A binder for this site has to cover exposed hydrophobic side chains while accommodating the charged groups among them, on a surface made partly of helix and partly of loop. The target is a nucleotidyl transferase of the AbiEii/AbiGii toxin family from Amycolatopsis, possibly a single domain of it, and the binder is a 77-residue minibinder.

Target sequence: MYPLEDVVSDKICALYTGYGAGGVGTSTRYKDLVDLILIAVKSTLPGEFTHRIVHLEAERRRTTGTPVRFPDRFAAPGEDWTGGYAGAARGVGALPSDLRTLDGAFALADAFITPLVQPAPPPGLWYPSERTWR

Starting binder: QSFRELYFEFYELYREIRRGGGPSPEEVEILERYFSRLMRRYEEDERAGPPKQDLDVMKALLSRAFELLEEIRRLAQ

Predicted complex (target, then binder):
């Protein structure tokens, strides 16, 4: 079993990994976002530490040739993600029904992921019941 | 050495032990010593009266560290 921060870092880096020649292709690992949403609804996370682990992993991948490019804010990695996310979320019993579409999950994904991909860390803890870093 | 740096060192040691698969008694003992140092640093920081947010973060990290140590103890049995 991996620590939760390692799981979060792996999945965030995977969302924003470029593929193909020059690293221009976008991720199709739709389940990684479903998994991040599940973590965000269930788990408390320390902001500064999780941010540190995310950025250390991104640097490690870049050093070994994997082009990880974080957006300024959470964004769907590609145009196919409306359908892809919904497909991966289908039948996931632990996932609240309103979070089974990309549109429904977008605000939570932005609140959770955006602070983790920015240069400065989020403060305090992630509180899943409040859906905020404080 | 700050609480946060002690926690990072504990975490990195945990990852190394976990990657090896079967923790040795020596590895368990080392991780236990890091946890004890983390606990002592928490007690020192708590007595200094830090902001509530900082205290809440340290409590969460300490609780997480205990869970990771317990996992290693179970794997070593």

The binder's first helix lies against the target's Pro3, Phe49, Ile53 and Leu56, with salt bridges to Asp6, Glu48 and Arg52. Its third helix meets the target's loop residues Pro46, Gly124, Leu125 and Arg134, and forms a salt bridge to the target's Glu5. All structures and outcomes here are computed predictions, untested by experiment. Every substitution is in the binder, and each mutant is compared with the baseline, the best design up to that point.

Tyr14Leu is predicted to be damaging. The tyrosine rests against the target's Pro3, whereas leucine only grazes it. Aromatic rings stack well on proline, and a shorter aliphatic side chain probably cannot supply the same flat face.

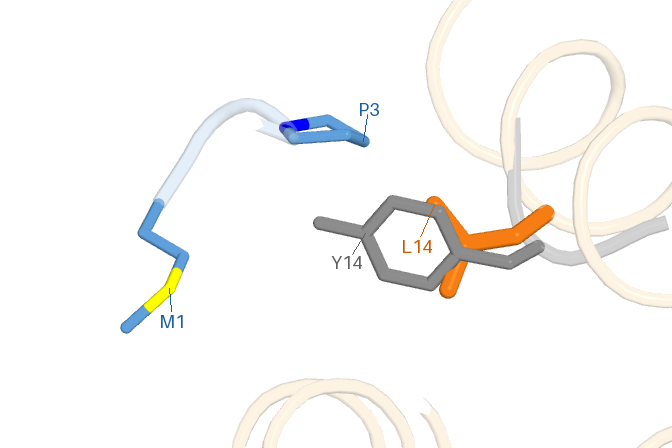
Tyr14Leu beside the target's Met1 and Pro3, with the old side chain gray, the new one orange and target residues blue, as in all the close-ups. The close-ups each come from a single predicted structure, whose polar contacts are dashed; only those that persist from model to model count as bonds in the text.

With Gln53His, computed binding goes down sharply. The glutamine, on the third helix, lies against the target's Gly124 and Arg134, and with histidine the complex can no longer be modelled reliably. A rigid ring may fit poorly where a slender, flexible amide approaches the loop.

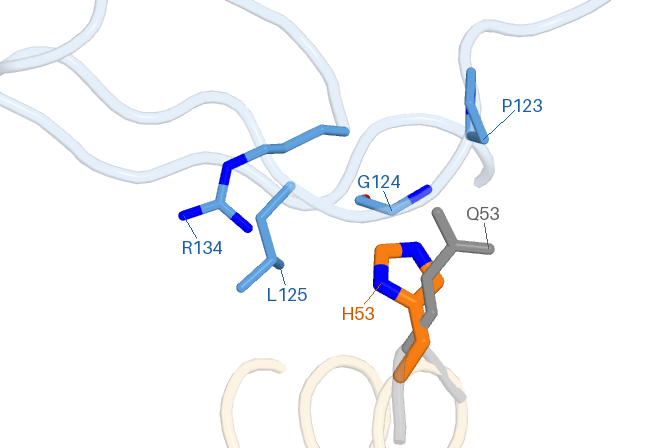
Gln53His with the target's Pro123, Gly124, Leu125 and Arg134.

The combination of Tyr7Arg, Phe8Ile and Arg15Glu is far inferior by the score, and has no dependable docked structure. It removes one ring from the target's Phe49 and another from Arg52 and Leu56, and puts an acid in place of the arginine paired with Asp6. Any of these could be costly, and their effects cannot be separated.

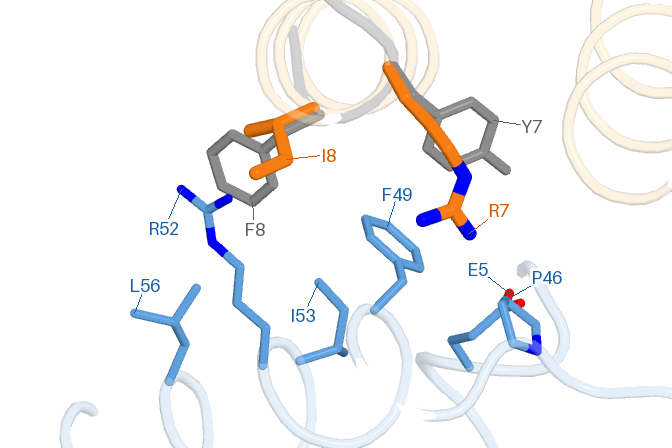
Phe8Ile and Tyr7Arg, with the mutant laid onto the baseline pose, near the target's Glu5, Pro46, Phe49, Arg52, Ile53 and Leu56.

Tyr11Val is expected to hurt badly. This tyrosine sits in the middle of the first helix's footprint, touching the target's Pro3, Phe49 and Ile53 and hydrogen bonding to Asp6. The valine mutant finds no convincing placement, plausibly because so short a side chain cannot span that patch.

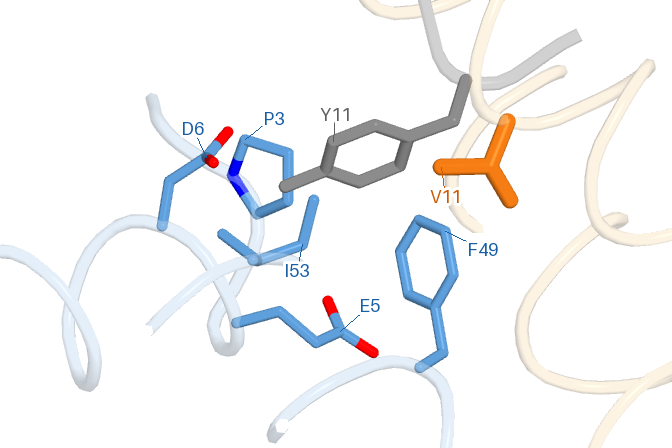
Tyr11Val among the target's Pro3, Glu5, Asp6, Phe49 and Ile53.

Making Arg4Tyr, Phe8Met and Arg64Gln together lowers computed binding greatly and leaves the binder's position uncertain. The two arginines had formed salt bridges, Arg4 with the target's Glu48 and Arg64 with its Glu5, and the phenylalanine had covered Arg52 and Leu56. With both charges and the ring gone at once, no single loss can be blamed.

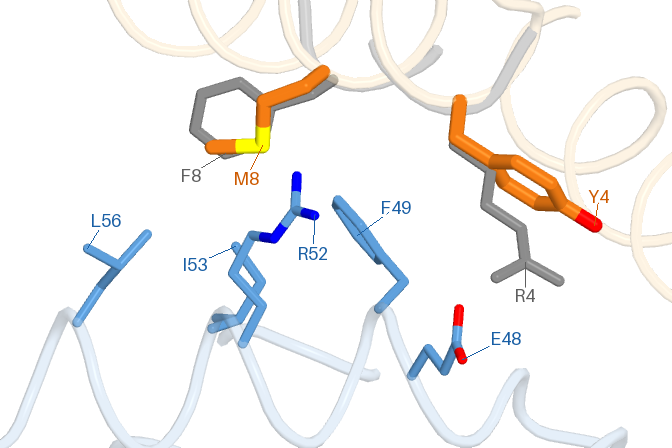
Phe8Met and Arg4Tyr with the target's Glu48, Phe49, Arg52, Ile53 and Leu56.

Tyr11Phe is predicted to be advantageous, and becomes the baseline. The ring keeps its contacts with the target's Pro3, Phe49 and Ile53, giving up only the hydrogen bond to Asp6. Taken with the valine result, this suggests that the ring is what matters. The hydroxyl's hydrogen bond may not repay the cost of taking it out of water.

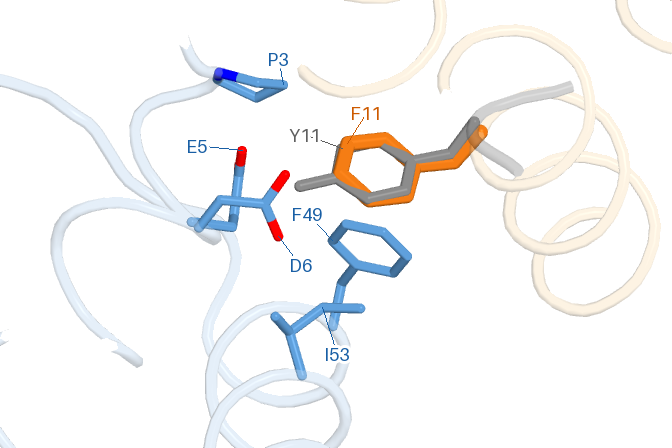
Tyr11Phe among the target's Pro3, Glu5, Asp6, Phe49 and Ile53.

A mutant carrying Arg4His, Phe8Gln and Tyr14Ile is markedly inferior by the score. His4 loses the salt bridge to the target's Glu48, Gln8 merely brushes Phe49 and Arg52 and leaves Leu56, and Ile14 hardly reaches Pro3. Elsewhere, the binder's Glu5 parts from Arg52 and its Gln53 from Arg134. New contacts from the binder's Arg18 to the target's Met1, including a backbone hydrogen bond, and from Leu68 to Pro3 evidently do not compensate.

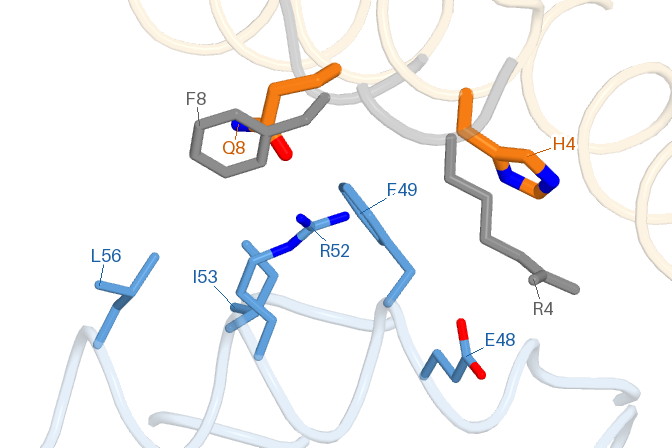
Phe8Gln and Arg4His with the target's Glu48, Phe49, Arg52, Ile53 and Leu56.

Tyr14Phe, Asp56Asn and Leu61Pro are jointly predicted to be very damaging, and yield no trustworthy complex. In the baseline, Tyr14 lies on the target's Pro3, Asp56 skims Leu125 and Tyr127, and Leu61 rests on Pro46. Proline within the third helix is the natural suspect, since it interrupts backbone hydrogen bonding, but it is not tested alone.

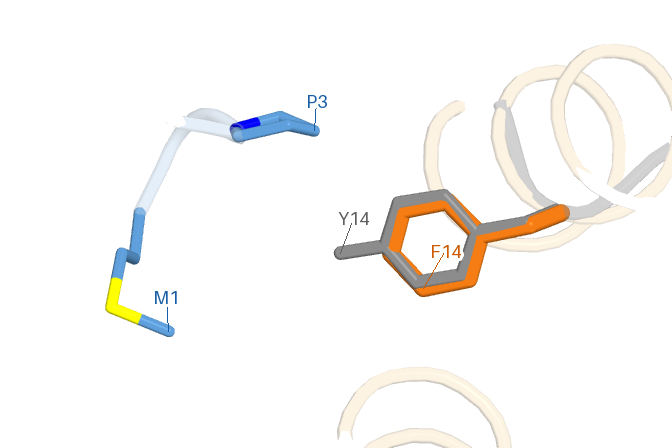
Tyr14Phe, with the mutant laid onto the baseline pose, beside the target's Met1 and Pro3.

Computed binding falls steeply with Arg15Tyr. The arginine forms a salt bridge with the target's Asp6, which a neutral ring cannot reproduce, and the mutant has no well-defined binding mode. With the hydroxyl at position 11 already gone, the aspartate may depend all the more on this partner.

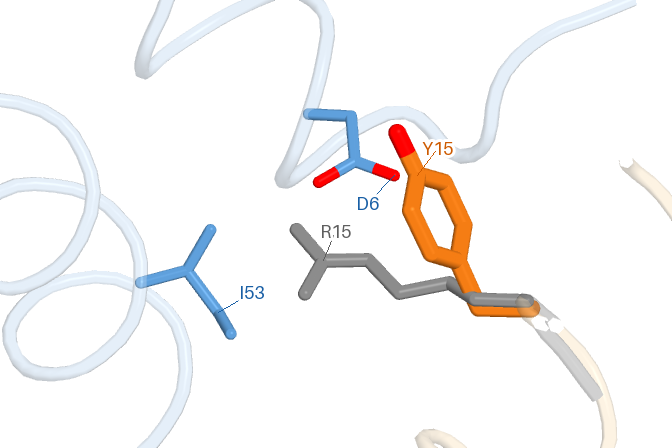
Arg15Tyr, with the mutant laid onto the baseline pose, near the target's Asp6 and Ile53.

Phe11Tyr with Arg15Met and Val57Phe is expected to hurt a great deal, and the docking becomes unreliable. The mutant restores the less favored tyrosine over the target's Pro3, Phe49 and Ile53, removes the charge facing Asp6, and puts a bulky ring where valine met Gly124 and Leu125. Since the starting design docks with Tyr11, the reversion alone is unlikely to explain this.

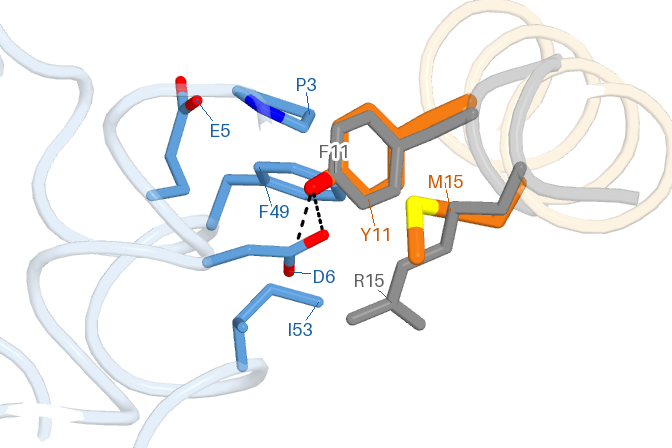
Phe11Tyr and Arg15Met with the target's Pro3, Glu5, Asp6, Phe49 and Ile53.

Glu5Gln leaves the binder far inferior by the score. Its glutamate forms a salt bridge with the target's Arg52, while glutamine makes only glancing contact. The two side chains are almost the same size and shape, so the negative charge is very likely what counts.

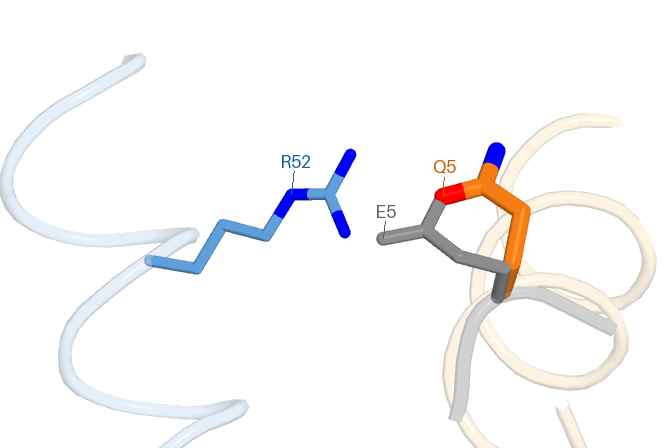
The binder's Glu5Gln opposite the target's Arg52.

Gln53Leu is predicted to be severely damaging. The glutamine's contacts with the target's Gly124 and Arg134 give way to a complex that cannot be placed with confidence. Leucine has similar bulk, but it is branched and nonpolar, which may suit neither exposed loop backbone nor a neighboring arginine.

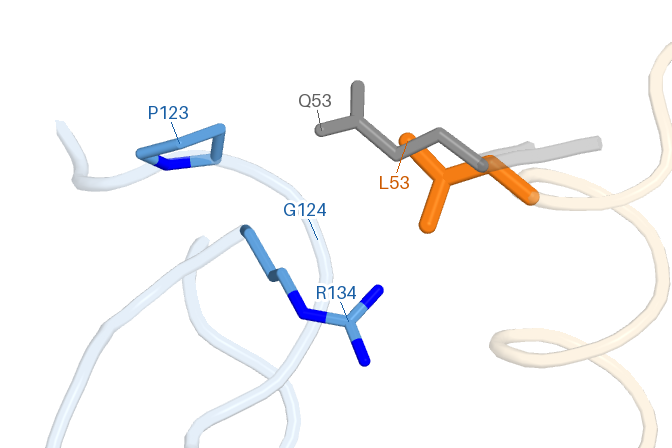
Gln53Leu with the target's Pro123, Gly124 and Arg134.

Gln53Ser also sends computed binding down a long way. The binder still docks, but serine makes no lasting contact where glutamine reached the target's Gly124 and Arg134. Polarity alone seems insufficient without the length to cross the gap.

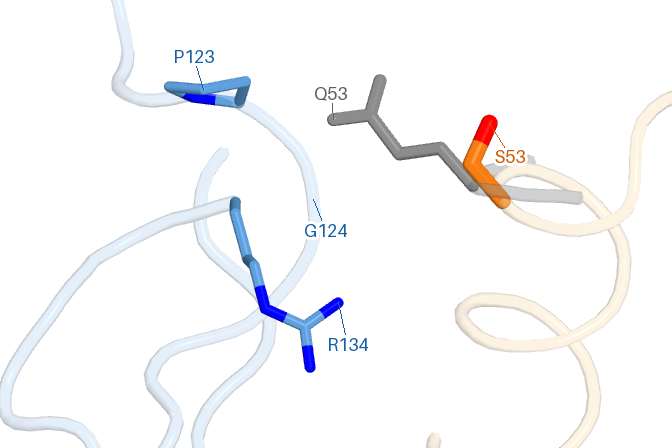
Gln53Ser with the target's Pro123, Gly124 and Arg134.

Together, Arg4Asn, Tyr7Phe and Arg15Tyr are expected to hurt considerably. Phe7 stays on the target's Phe49, but both salt bridges go: Asn4 scarcely meets Glu48, and Tyr15 leaves Asp6 for a faint contact with the target's Arg60. The binder shifts, so that Phe8 trades Leu56 for Glu48, Phe11 trades Pro3 for Leu56, and its Glu12 takes over from its Glu5 in pairing with Arg52. Arg15Tyr is heavily penalized by itself and could account for much of the loss.

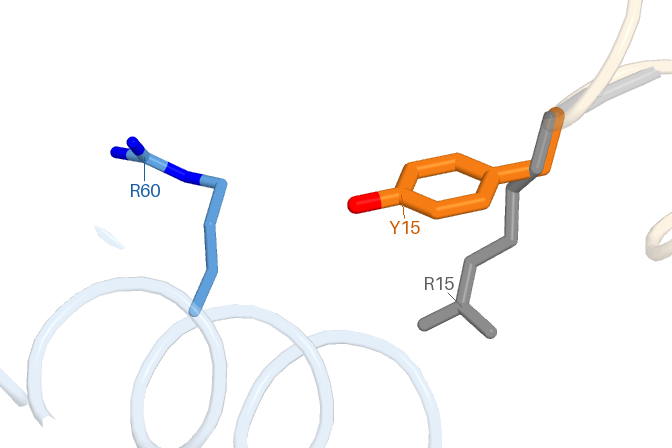
Arg15Tyr near the target's Arg60, with the baseline binder laid onto the new pose.

For Tyr7Lys, the predicted damage is large, and no reliable arrangement of the two proteins emerges. The tyrosine lies against the target's Phe49. Lysine exchanges that ring-to-ring contact for a flexible, charged chain, probably a poor cover for this hydrophobic spot.

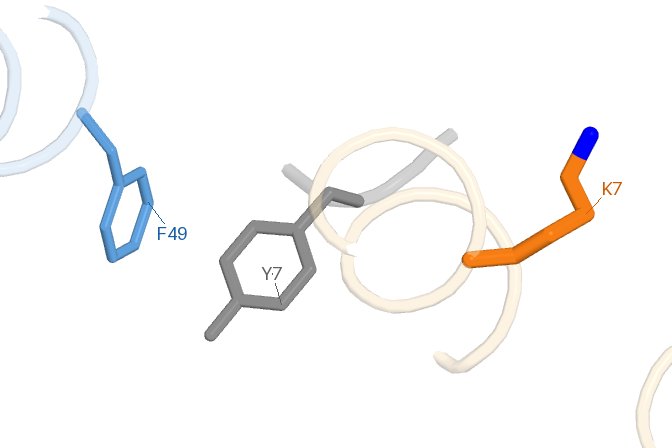
Tyr7Lys beside the target's Phe49.

Leu61Gln is superior by the score and is carried into the baseline. Glutamine lies on the target's Pro46 just as leucine did, and elsewhere the binder's Arg4 adds packing against Glu48. These contacts do not clearly explain the gain. Possibly the glutamine's methylenes are enough for the proline while its amide is more comfortable near water.

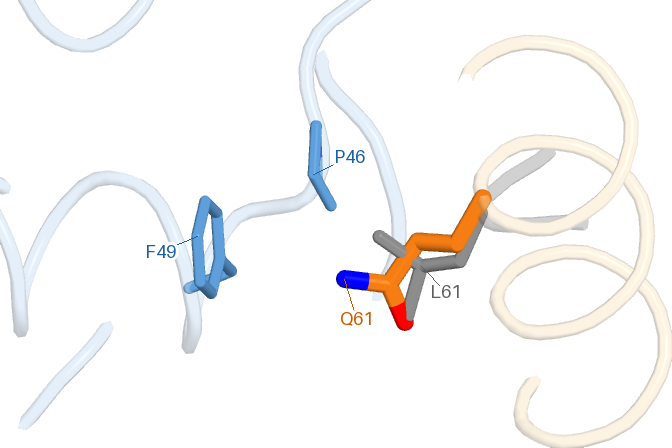
Leu61Gln with the target's Pro46 and Phe49.

With Val57Ala, computed binding drops heavily and the placement of the binder becomes doubtful. Valine fits against the target's Gly124 and Leu125. Glycine lets a neighbor come close to the backbone, and removing two methyl groups probably leaves a gap in that close fit.

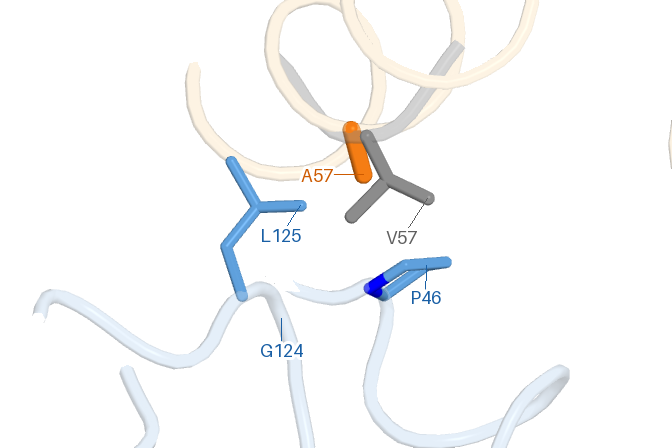
Val57Ala, with the mutant laid onto the baseline pose, near the target's Pro46, Gly124 and Leu125.

Arg4Glu, Tyr7Gln and Gln53Asn in combination are predicted to be highly damaging, with no credible docked model. They reverse the charge facing the target's Glu48, take the ring off Phe49, and shorten the amide side chain that now touches Pro123 as well as Gly124 and Arg134. The single substitutions at positions 7 and 53 make both plausible culprits, though neither is isolated here.

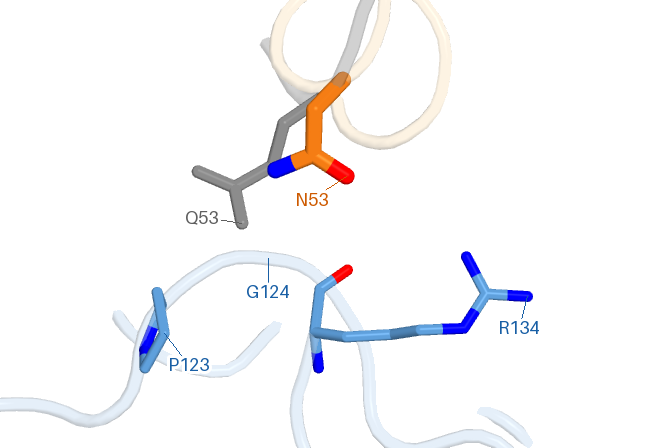
Gln53Asn, with the mutant laid onto the baseline pose, near the target's Pro123, Gly124 and Arg134.

Arg4Gln, Ala60Phe and Leu68Tyr together are expected to help, and all three enter the baseline. Where alanine touched only the target's Leu125, Phe60 also reaches Thr44 and Pro46. Tyr68 settles on Pro3, with which leucine had no consistent contact. Gln4 gives up both the packing and the salt bridge with Glu48. The added ring contacts may outweigh that loss, but the credit belongs to the set.

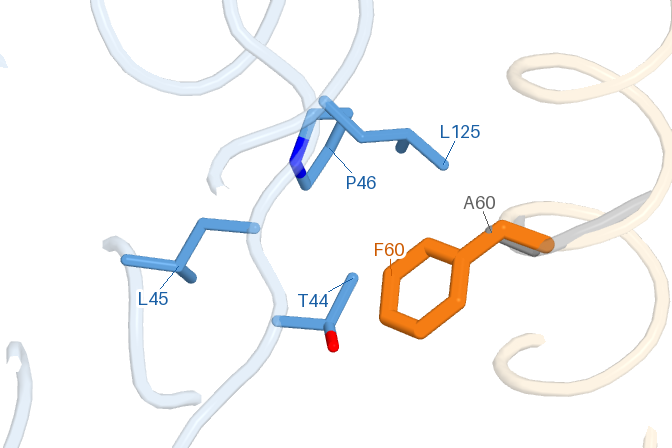
Ala60Phe with the target's Thr44, Leu45, Pro46 and Leu125.

This is the best design of the run. It carries Arg4Gln, Tyr11Phe, Ala60Phe, Leu61Gln and Leu68Tyr, is far superior to the starting binder by the score, and has a confidently predicted interface.

Final binder: QSFQELYFEFFELYREIRRGGGPSPEEVEILERYFSRLMRRYEEDERAGPPKQDLDVMKFQLSRAFEYLEEIRRLAQ

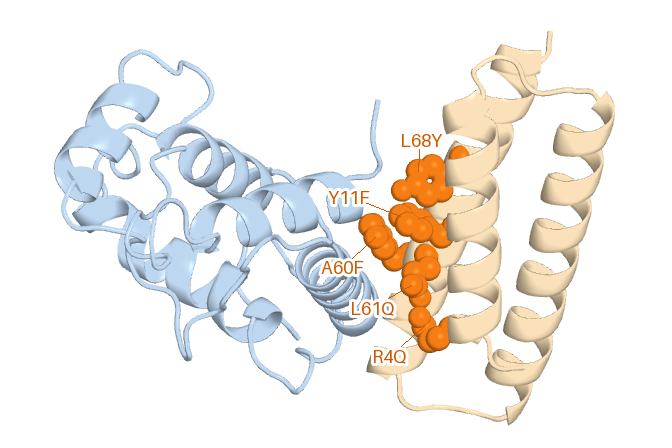
The whole final complex, with the target pale blue, the binder pale orange and the side chains that differ from the start as orange spheres.

The predictions favor aromatic cover for the target's hydrophobic patch. On the binder's first helix, that means Tyr7 on Phe49, Phe11 across Pro3, Phe49 and Ile53, and Tyr14 on Pro3, with phenylalanine preferred to tyrosine at position 11. Phe8 spans the target's Phe49, Arg52, Ile53 and Leu56 and looks worth keeping, though it is only ever changed alongside other residues.

Around these rings, the predictions favor a negative charge at binder position 5 for the target's Arg52 and arginine at position 15 for Asp6. The binder's Arg64 pairs with the target's Glu5 and hydrogen bonds to the backbone of Thr44, but is not tested alone. The salt bridge to Glu48 can be spared, at least when Phe60 and Tyr68 are present.

On the third helix, the favored residues are a long, polar glutamine at 53 for the target's Pro123, Gly124 and Arg134, valine at 57 against Gly124 and Leu125, and glutamine at 61 beside Pro46. Rings at 60 and 68, supported as part of a set, extend coverage over Thr44, Pro46 and Pro3. The changes to avoid, by these predictions, are replacing the first helix's interface rings with nonaromatic side chains, removing the charges at 5 or 15, shrinking Val57, and putting histidine, leucine or serine at 53.